An isoleucine on the face of a helix, right next to a glutamate, is the landmark of this site. The target is a response regulator receiver domain-containing protein from Mucilaginibacter, and the binder is an 88-residue minibinder. All structures and binding effects here are inferred by computation, and none is an observation.

Target sequence: MDQKNITSNILVIDDGEIDNIIFEKVVKRVMSNSNIDACYDAKSAIDKLMHISNTAPHLFPDYIFLDLTMPVMDGWDFLDEFRRLNIDPLKQSKIYLLSSSISIKDINRSRMNPLVFDFISKPMNRQKAEAIFEVS

Starting binder: MSLREKRAAKLQKKLLKKQLKKTKDPFNRQIIREIIAMLDDPNVPLEFAVNQLEALEIYTKRHGSPDAKGLGKIRKKVNKVLASPENQ

The two are predicted to dock like this:
């Protein structure tokens, strides 16, 4: 795999299918050589990441985008479980939090969590994607 | 917003209101109303409404909804305006 020649592996975790479709479309346009996968709940994302870690670690995401608001197991619960299970011991992934609302409590909480690389407001758009992936 | 974008927004809103009259699925109706609200809000860039329309078209195709064809027609007409020369 030579990308000019490196393919980025990207996982978005969001229970909103419309939001995931927007994310995939926008990000693929900015990062045309990416592999973008979507999970619709935190539990299935944990299971998938454990599977990838065990069977195909070279496909482990370089970027994880995690919605804070999900039923049953929210984004904070995901981060707790991700840490508890030591899913990414090599710290291979940058984890971005996604939120559709501005909350000072959530922003402060994200800054205090060592797993979180940054906090991004929804929806994903071209300008945000260009900034995150450092393309123009 | 550019003149082209203002025309596209007006067209998108007009066609979505027409589509809403035909759309029975409560979720699809709600997303169409959200797009219209984005188009009515001067603080929301047109890109957001266009992206959500395109996502709803993809979603409705995936789920076999009869709304997919109407949404696709709207997308094509809006994109044609956005691709037009500004002073045409």
């Amino acid at each position: 795999m030579d990308q000019k020649n490196i393919t980025s592996n990207i996982l978005v975790i969001d229970d909103g299918e419309i939001d995931n479709i927007i994310f995939e479309k926008v990000v693929k346009r900015v990062m045309s050589n990416s592999n973008i996968d979507a999970c619709y709940d935190a539990k299935s994302a944990i299971d998938k990441l454990m599977h990838i870690s065990n069977t195909a670690p070279h496909l482990f995401p370089d970027y994880i985008f995690l919605d804070l608001t999900m039923p049953v197991m929210d984004g904070w619960d995901f981060l707790d479980e991700f840490r508890r299970l030591n899913i990414d011991p090599l710290k291979q992934s940058k984890i971005y939090l996604l939120s559709s609302s501005i909350s000072i409590k959530d922003i402060n909480r994200s800054r205090m969590n060592p797993l979180v690389f940054d906090f991004i407001s929804k929806p994903m758009n071209r300008q945000k994607a260009e900034a995150i992936f450092e393309v123009s | 917003m550019s003149l082209r974008e203002k025309r596209a927004a007006k067209l998108q809103k007009k066609l979505l209101k027409k589509q809403l009259k035909k759309t029975k699925d409560p979720f699809n109706r709600q997303i169409i109303r959200e797009i219209i609200a984005m188009l009515d809000d001067p603080n929301v860039p047109l890109e957001f409404a266009v992206n959500q329309l395109e996502a709803l078209e993809i979603y409705t195709k995936r789920h076999g909804s009869p709304d997919a064809k109407g949404l696709g027609k709207i997308r094509k007409k809006v994109n044609k305006v956005l691709a037009s020369p500004e002073n045409q």

That isoleucine is the target's Ile18, which forms a hydrophobic patch with Ile21 and Ile22. Glu17, Glu24, Lys25 and Arg29 supply charges along the same helix, and a nearby loop carries Pro123 and Asn125. The binder lays its third helix across this surface, with some help from its second. Each mutant is made from the best design so far, the incumbent, and compared with it.

The swap is Q30K, and the predicted hold on the target is tighter. Position 30 is in the binder's second helix, where neither glutamine nor lysine makes a steady contact with the target. The added positive charge could act indirectly, but the contacts don't explain the gain. Lys30 is carried forward.

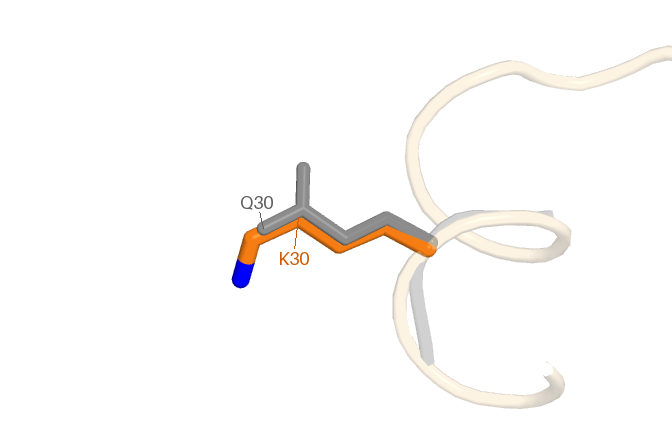
Q30K, with the old side chain gray and the new one orange; target residues, blue in the close-ups, are too distant to be drawn here. In every panel, a dashed line is a polar contact in that particular model; the text goes by what most predictions agree on, which may be fewer bonds.

With Q52K, the binder likely ranks above the incumbent. Gln52, in the third helix, only grazes the target's Ile18 and Ile22, whereas lysine packs against both. Lysine has a long hydrocarbon stem, which can plausibly cover the isoleucines while its charged tip stays in water. This mutant becomes the incumbent.

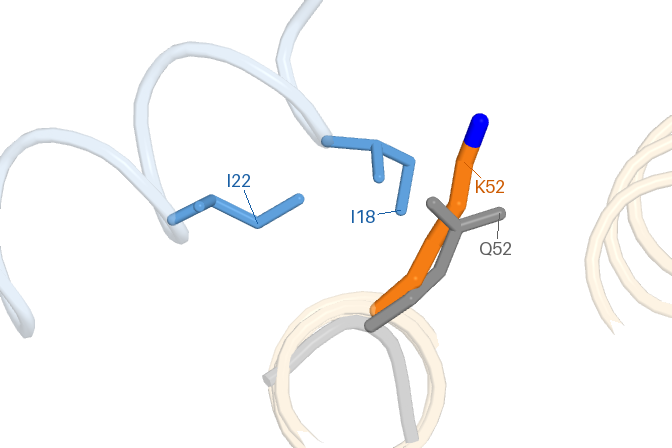
Q52K beside the target's Ile18 and Ile22.

If I had to sum up the prediction for I58V in a word, it'd be neutral. The binder's Ile58, also in the third helix, rests on the target's Ile21 and Lys25. Valine is a carbon shorter and keeps only Ile21, so the extra reach seems to be worth little. The incumbent keeps isoleucine.

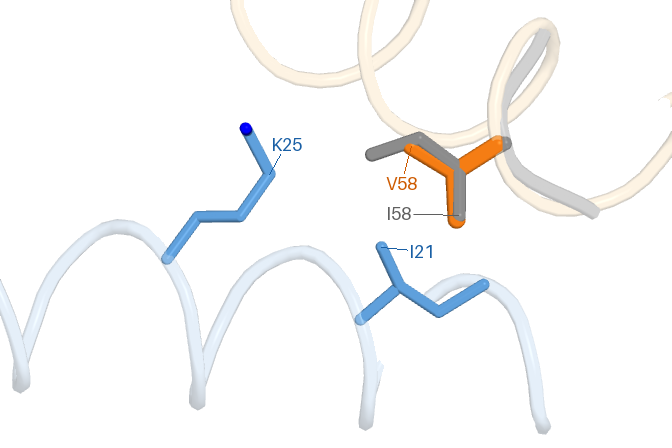
I58V with the target's Ile21 and Lys25.

Assuming the binder acquires A55L, the complex is expected to be far less stable. Ala55 sits mid-interface on the third helix, against the target's Ile21 and Ile22. With leucine, no reliable bound arrangement emerges, so there are no new contacts to read. My inference is that the helices approach too closely for anything much bigger than a methyl group. Alanine stays.

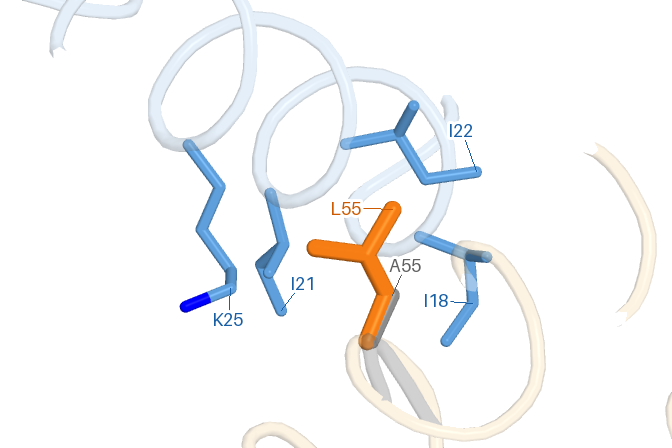
A55L overlaid on the incumbent's pose, with the target's Ile18, Ile21, Ile22 and Lys25.

Under K52Y, the modelled interaction is disfavoured. Tyrosine keeps the packing on the target's Ile18 and Ile22 and also reaches Pro123, while the binder's Glu54 gains packing and a salt bridge with the target's Lys25. Those additions don't explain a loss. Perhaps a rigid ring fits less comfortably than lysine, or the positive charge is missed. Lys52 remains.

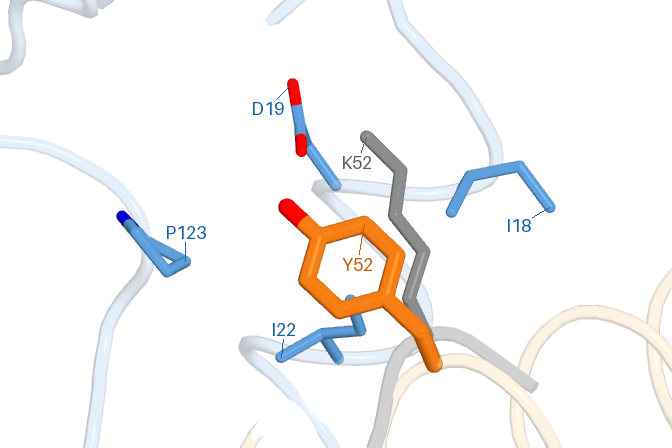
K52Y among the target's Ile18, Asp19, Ile22 and Pro123.

The swap is N51D, and the computed hold is neither tighter nor looser. Asn51, on the binder's third helix, brushes the target's Ile22 and Val26, and aspartate does the same while also brushing Arg29. Elsewhere the binder's Glu54 packs and pairs with the target's Lys25, and its Arg62 pairs with Glu24, all without net benefit. Position 51 looks peripheral, and the incumbent stands.

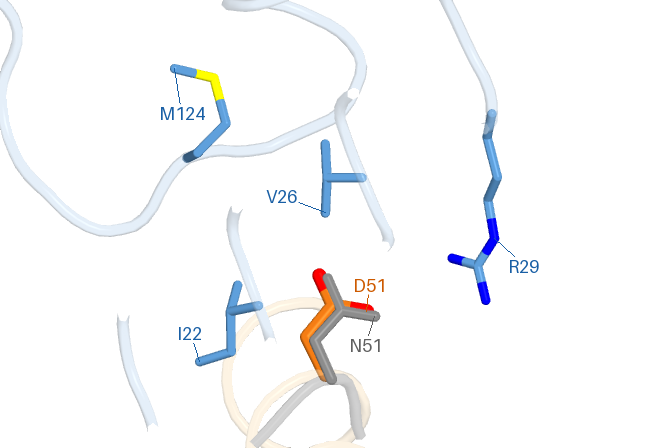
N51D near the target's Ile22, Val26, Arg29 and Met124.

With E54K, the binder likely ranks below the incumbent. In the incumbent, this third-helix glutamate lightly touches the target's Lys25 and Arg29. Lysine puts a positive charge close to Arg29, and repulsion is the probable cost. A salt bridge gained between the binder's Arg62 and the target's Glu24 doesn't make up for it, so Glu54 stays.

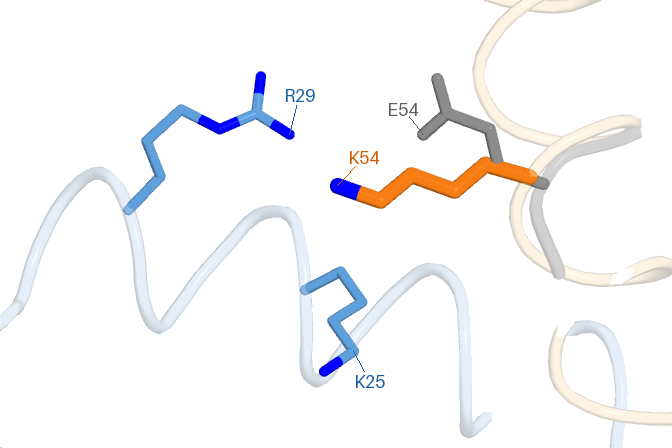
E54K facing the target's Lys25 and Arg29.

In a word, the prediction for Y59Q is worse. The binder's Tyr59, on the third helix, packs against the target's Glu17 and Ile18, and so does glutamine. The binder even adds packing from Glu54 to the target's Lys25 and from Ala55 to Ile18. I suspect a slim polar amide simply covers the surface less well than a broad ring. The swap is dropped.

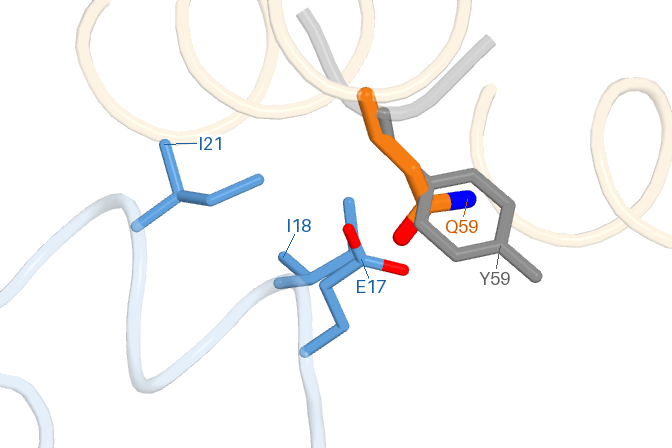
Y59Q with the target's Glu17, Ile18 and Ile21.

Give the binder I31Y and the complex is expected to be much less stable. Ile31 reaches from the second helix to the target's Ile18. Tyrosine still packs there, but the binder's Lys52 loses its packing on both Ile18 and Ile22, while Glu54 gains a salt bridge to the target's Lys25. The larger ring may disturb the fit of its neighbours around the hydrophobic patch. Ile31 is retained.

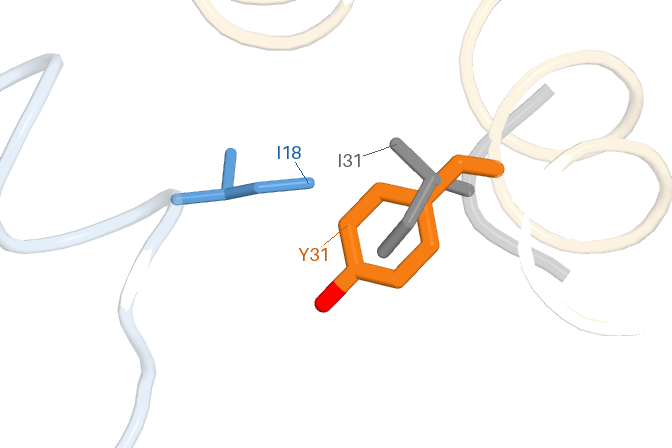
I31Y next to the target's Ile18.

Under I58W, the predicted interaction is strongly disfavoured. Where isoleucine lies on the target's Ile21 and Lys25, tryptophan leaves the binder without a convincing placement. Since valine is tolerated here, the likeliest reading is that there is room to shrink a little but not to add a bulky double ring. The incumbent is unchanged.

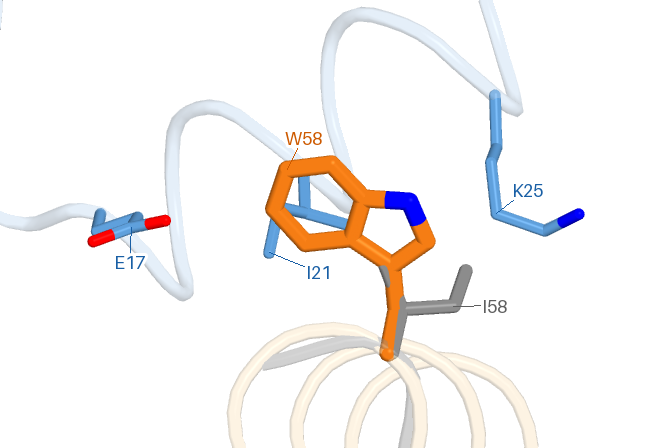
I58W overlaid on the incumbent's pose, with the target's Glu17, Ile21 and Lys25.

The swap is R62E, and the modelled hold is far looser. Arg62, further along the binder's third helix, forms a salt bridge with the target's Glu17 and packs on Ile21. Glutamate instead sets a negative charge beside Glu17, and the binder's His63 loses its hydrogen bond to that same residue. Repulsion probably unsettles this end of the interface, and a new bridge from the binder's Glu54 to the target's Lys25 can't rescue it. Arginine stays.

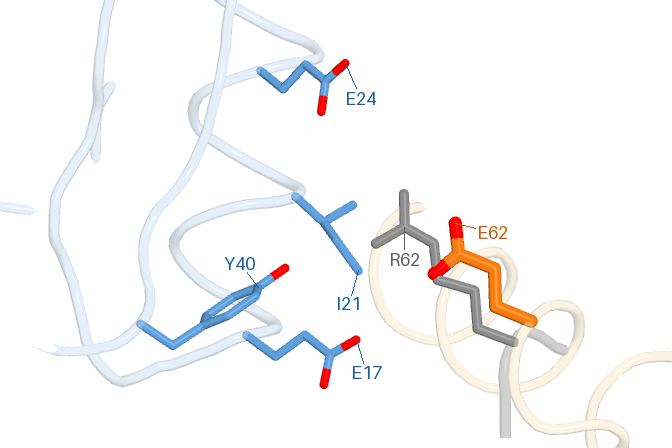
R62E with the target's Glu17, Ile21, Glu24 and Tyr40.

With Y59E, the binder likely ranks far below the incumbent. Tyrosine's packing on the target's Glu17 and Ile18 gives way to a model with no trustworthy binding position. Glutamine, of similar size, costs less here, which suggests that a negative charge next to Glu17 compounds the loss of the ring. Tyr59 is kept.

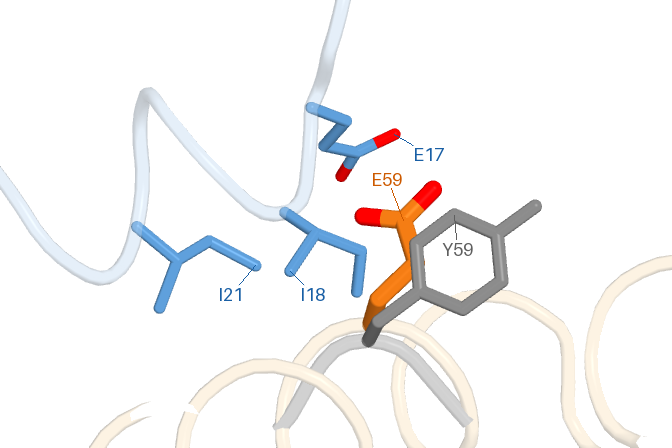
Y59E overlaid on the incumbent's pose, with the target's Glu17, Ile18 and Ile21.

My one-word summary of the prediction for K52F is worse. Like tyrosine, phenylalanine retains lysine's contacts with the target's Ile18 and Ile22 and adds Pro123. Both rings lose, so tyrosine's hydroxyl is unlikely to be the culprit. Lysine's flexibility or its charge may matter, with the target's Asp19 nearby, though the contacts don't settle which. Lys52 remains.

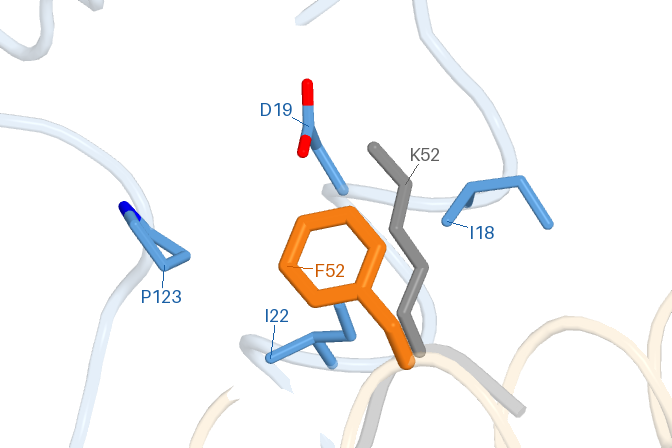
K52F among the target's Ile18, Asp19, Ile22 and Pro123.

If the binder takes on A55V, the computed complex is far less stable. Valine is a smaller step up than leucine, yet alanine's fit against the target's Ile21 and Ile22 again gives way to no dependable pose. That strengthens the case for a very tight space, and valine's branch near the backbone also suits helices less well. Alanine stays.

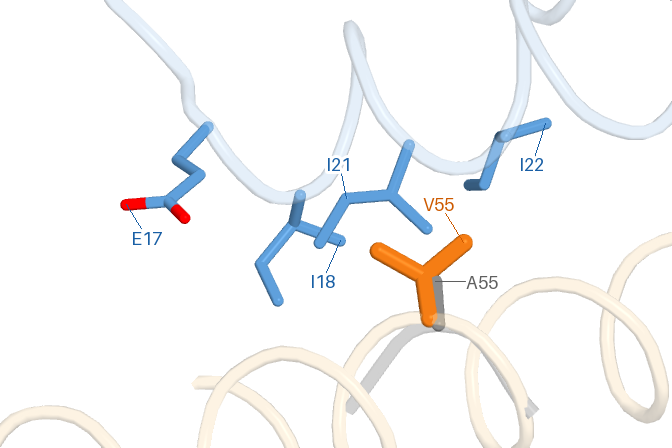
A55V overlaid on the incumbent's pose, with the target's Glu17, Ile18, Ile21 and Ile22.

Under F48D, the modelled interaction is favoured. Phe48, early in the binder's third helix, packs on the target's loop residues Pro123 and Asn125. Aspartate keeps the Pro123 contact and makes a hydrogen bond to Asn125. This polar edge of the site apparently gets more from a hydrogen-bond acceptor than from a large hydrophobic ring. Asp48 joins Lys30 and Lys52 in the new incumbent.

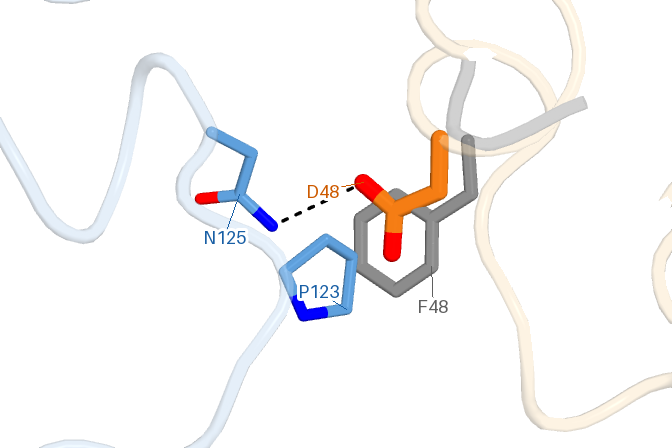
F48D beside the target's Pro123 and Asn125.

The swap is Y59F, and the predicted hold is about the same. Phenylalanine packs on the target's Glu17 and Ile18 just as tyrosine does. Taken with the glutamine and glutamate mutants, this suggests that the ring does the work and the hydroxyl is dispensable. The incumbent keeps tyrosine.

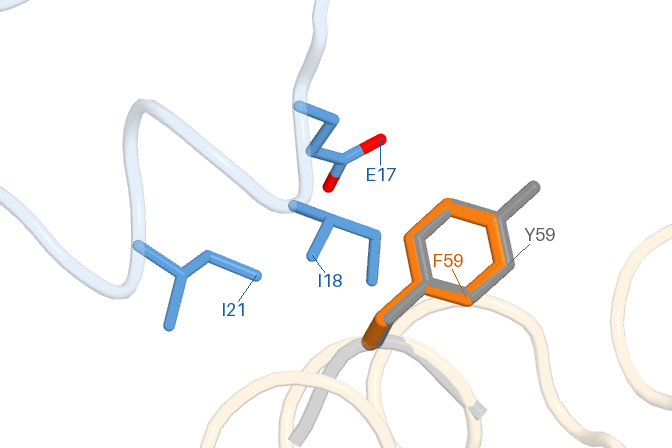
Y59F with the target's Glu17, Ile18 and Ile21.

With R62H, the binder likely ranks alongside the incumbent. Histidine is shorter and mostly uncharged, and only grazes the target's Glu17, giving up arginine's salt bridge and its packing on Ile21. Those contacts seem to be worth less than they look, perhaps because an exposed ion pair competes with water. The swap isn't carried forward.

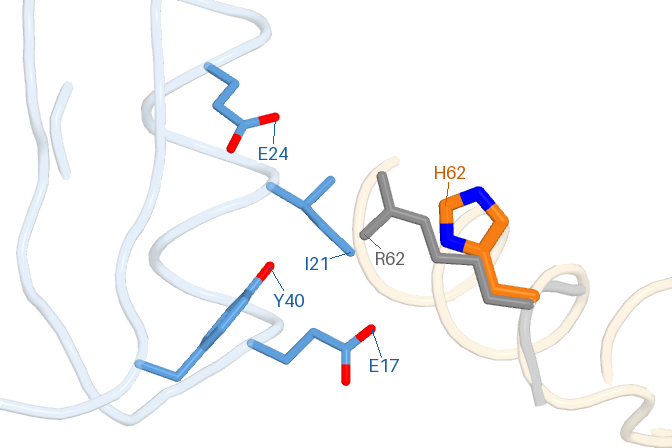
R62H with the target's Glu17, Ile21, Glu24 and Tyr40.

Put in a word, the prediction for R62M is neutral. Methionine makes only glancing contact with the target's Glu17 and Ile21 and cannot form arginine's salt bridge. With both methionine and histidine tolerated, the heavy penalty for glutamate probably comes from introducing a negative charge rather than losing a positive one. Arg62 stays.

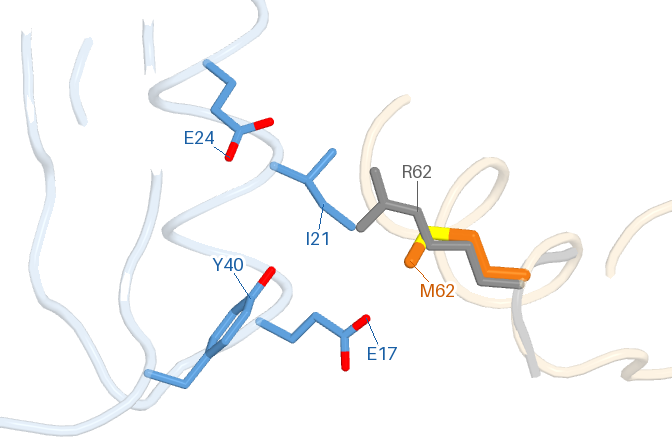
R62M with the target's Glu17, Ile21, Glu24 and Tyr40.

The best design overall carries Q30K, Q52K and F48D. It is predicted to bind far better than the starting design, with a confidently modelled interface.

Final binder: MSLREKRAAKLQKKLLKKQLKKTKDPFNRKIIREIIAMLDDPNVPLEDAVNKLEALEIYTKRHGSPDAKGLGKIRKKVNKVLASPENQ

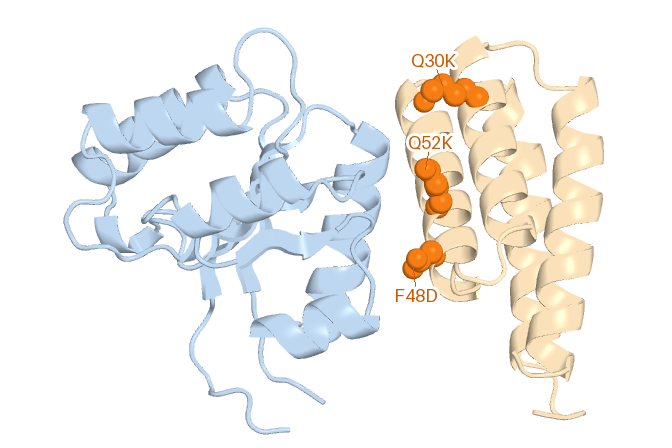
The whole final complex, with the target pale blue, the binder pale orange and the side chains that differ from the start as orange spheres.

What the predictions favour on this target is close, carefully sized cover for its Ile18, Ile21 and Ile22. On the binder, that means a tiny alanine at 55, a modest isoleucine or valine at 58, an aromatic ring at 59, and lysine rather than glutamine or a ring at 52. The binder's Phe27, Ile31 and Leu56 complete the packing on the target's Ile18, though Phe27 and Leu56 go untested. Extra bulk at 31, 55 or 58 is best avoided, even when it is hydrophobic.

Around that core, the predictions favour polar partners and no like-charge clashes. Binder position 54 prefers glutamate to lysine, and in the final model it pairs with the target's Lys25 and Arg29. Aspartate at 48 hydrogen-bonds to the target's Asn125, next to the binder's Glu47, which bonds to the backbone of the target's Arg126. Lysine at 30 helps for reasons the contacts don't reveal. Near the target's Glu17, where the binder's His63 makes a hydrogen bond, position 62 accepts arginine, histidine or methionine, but a negative charge should be kept away from both 59 and 62.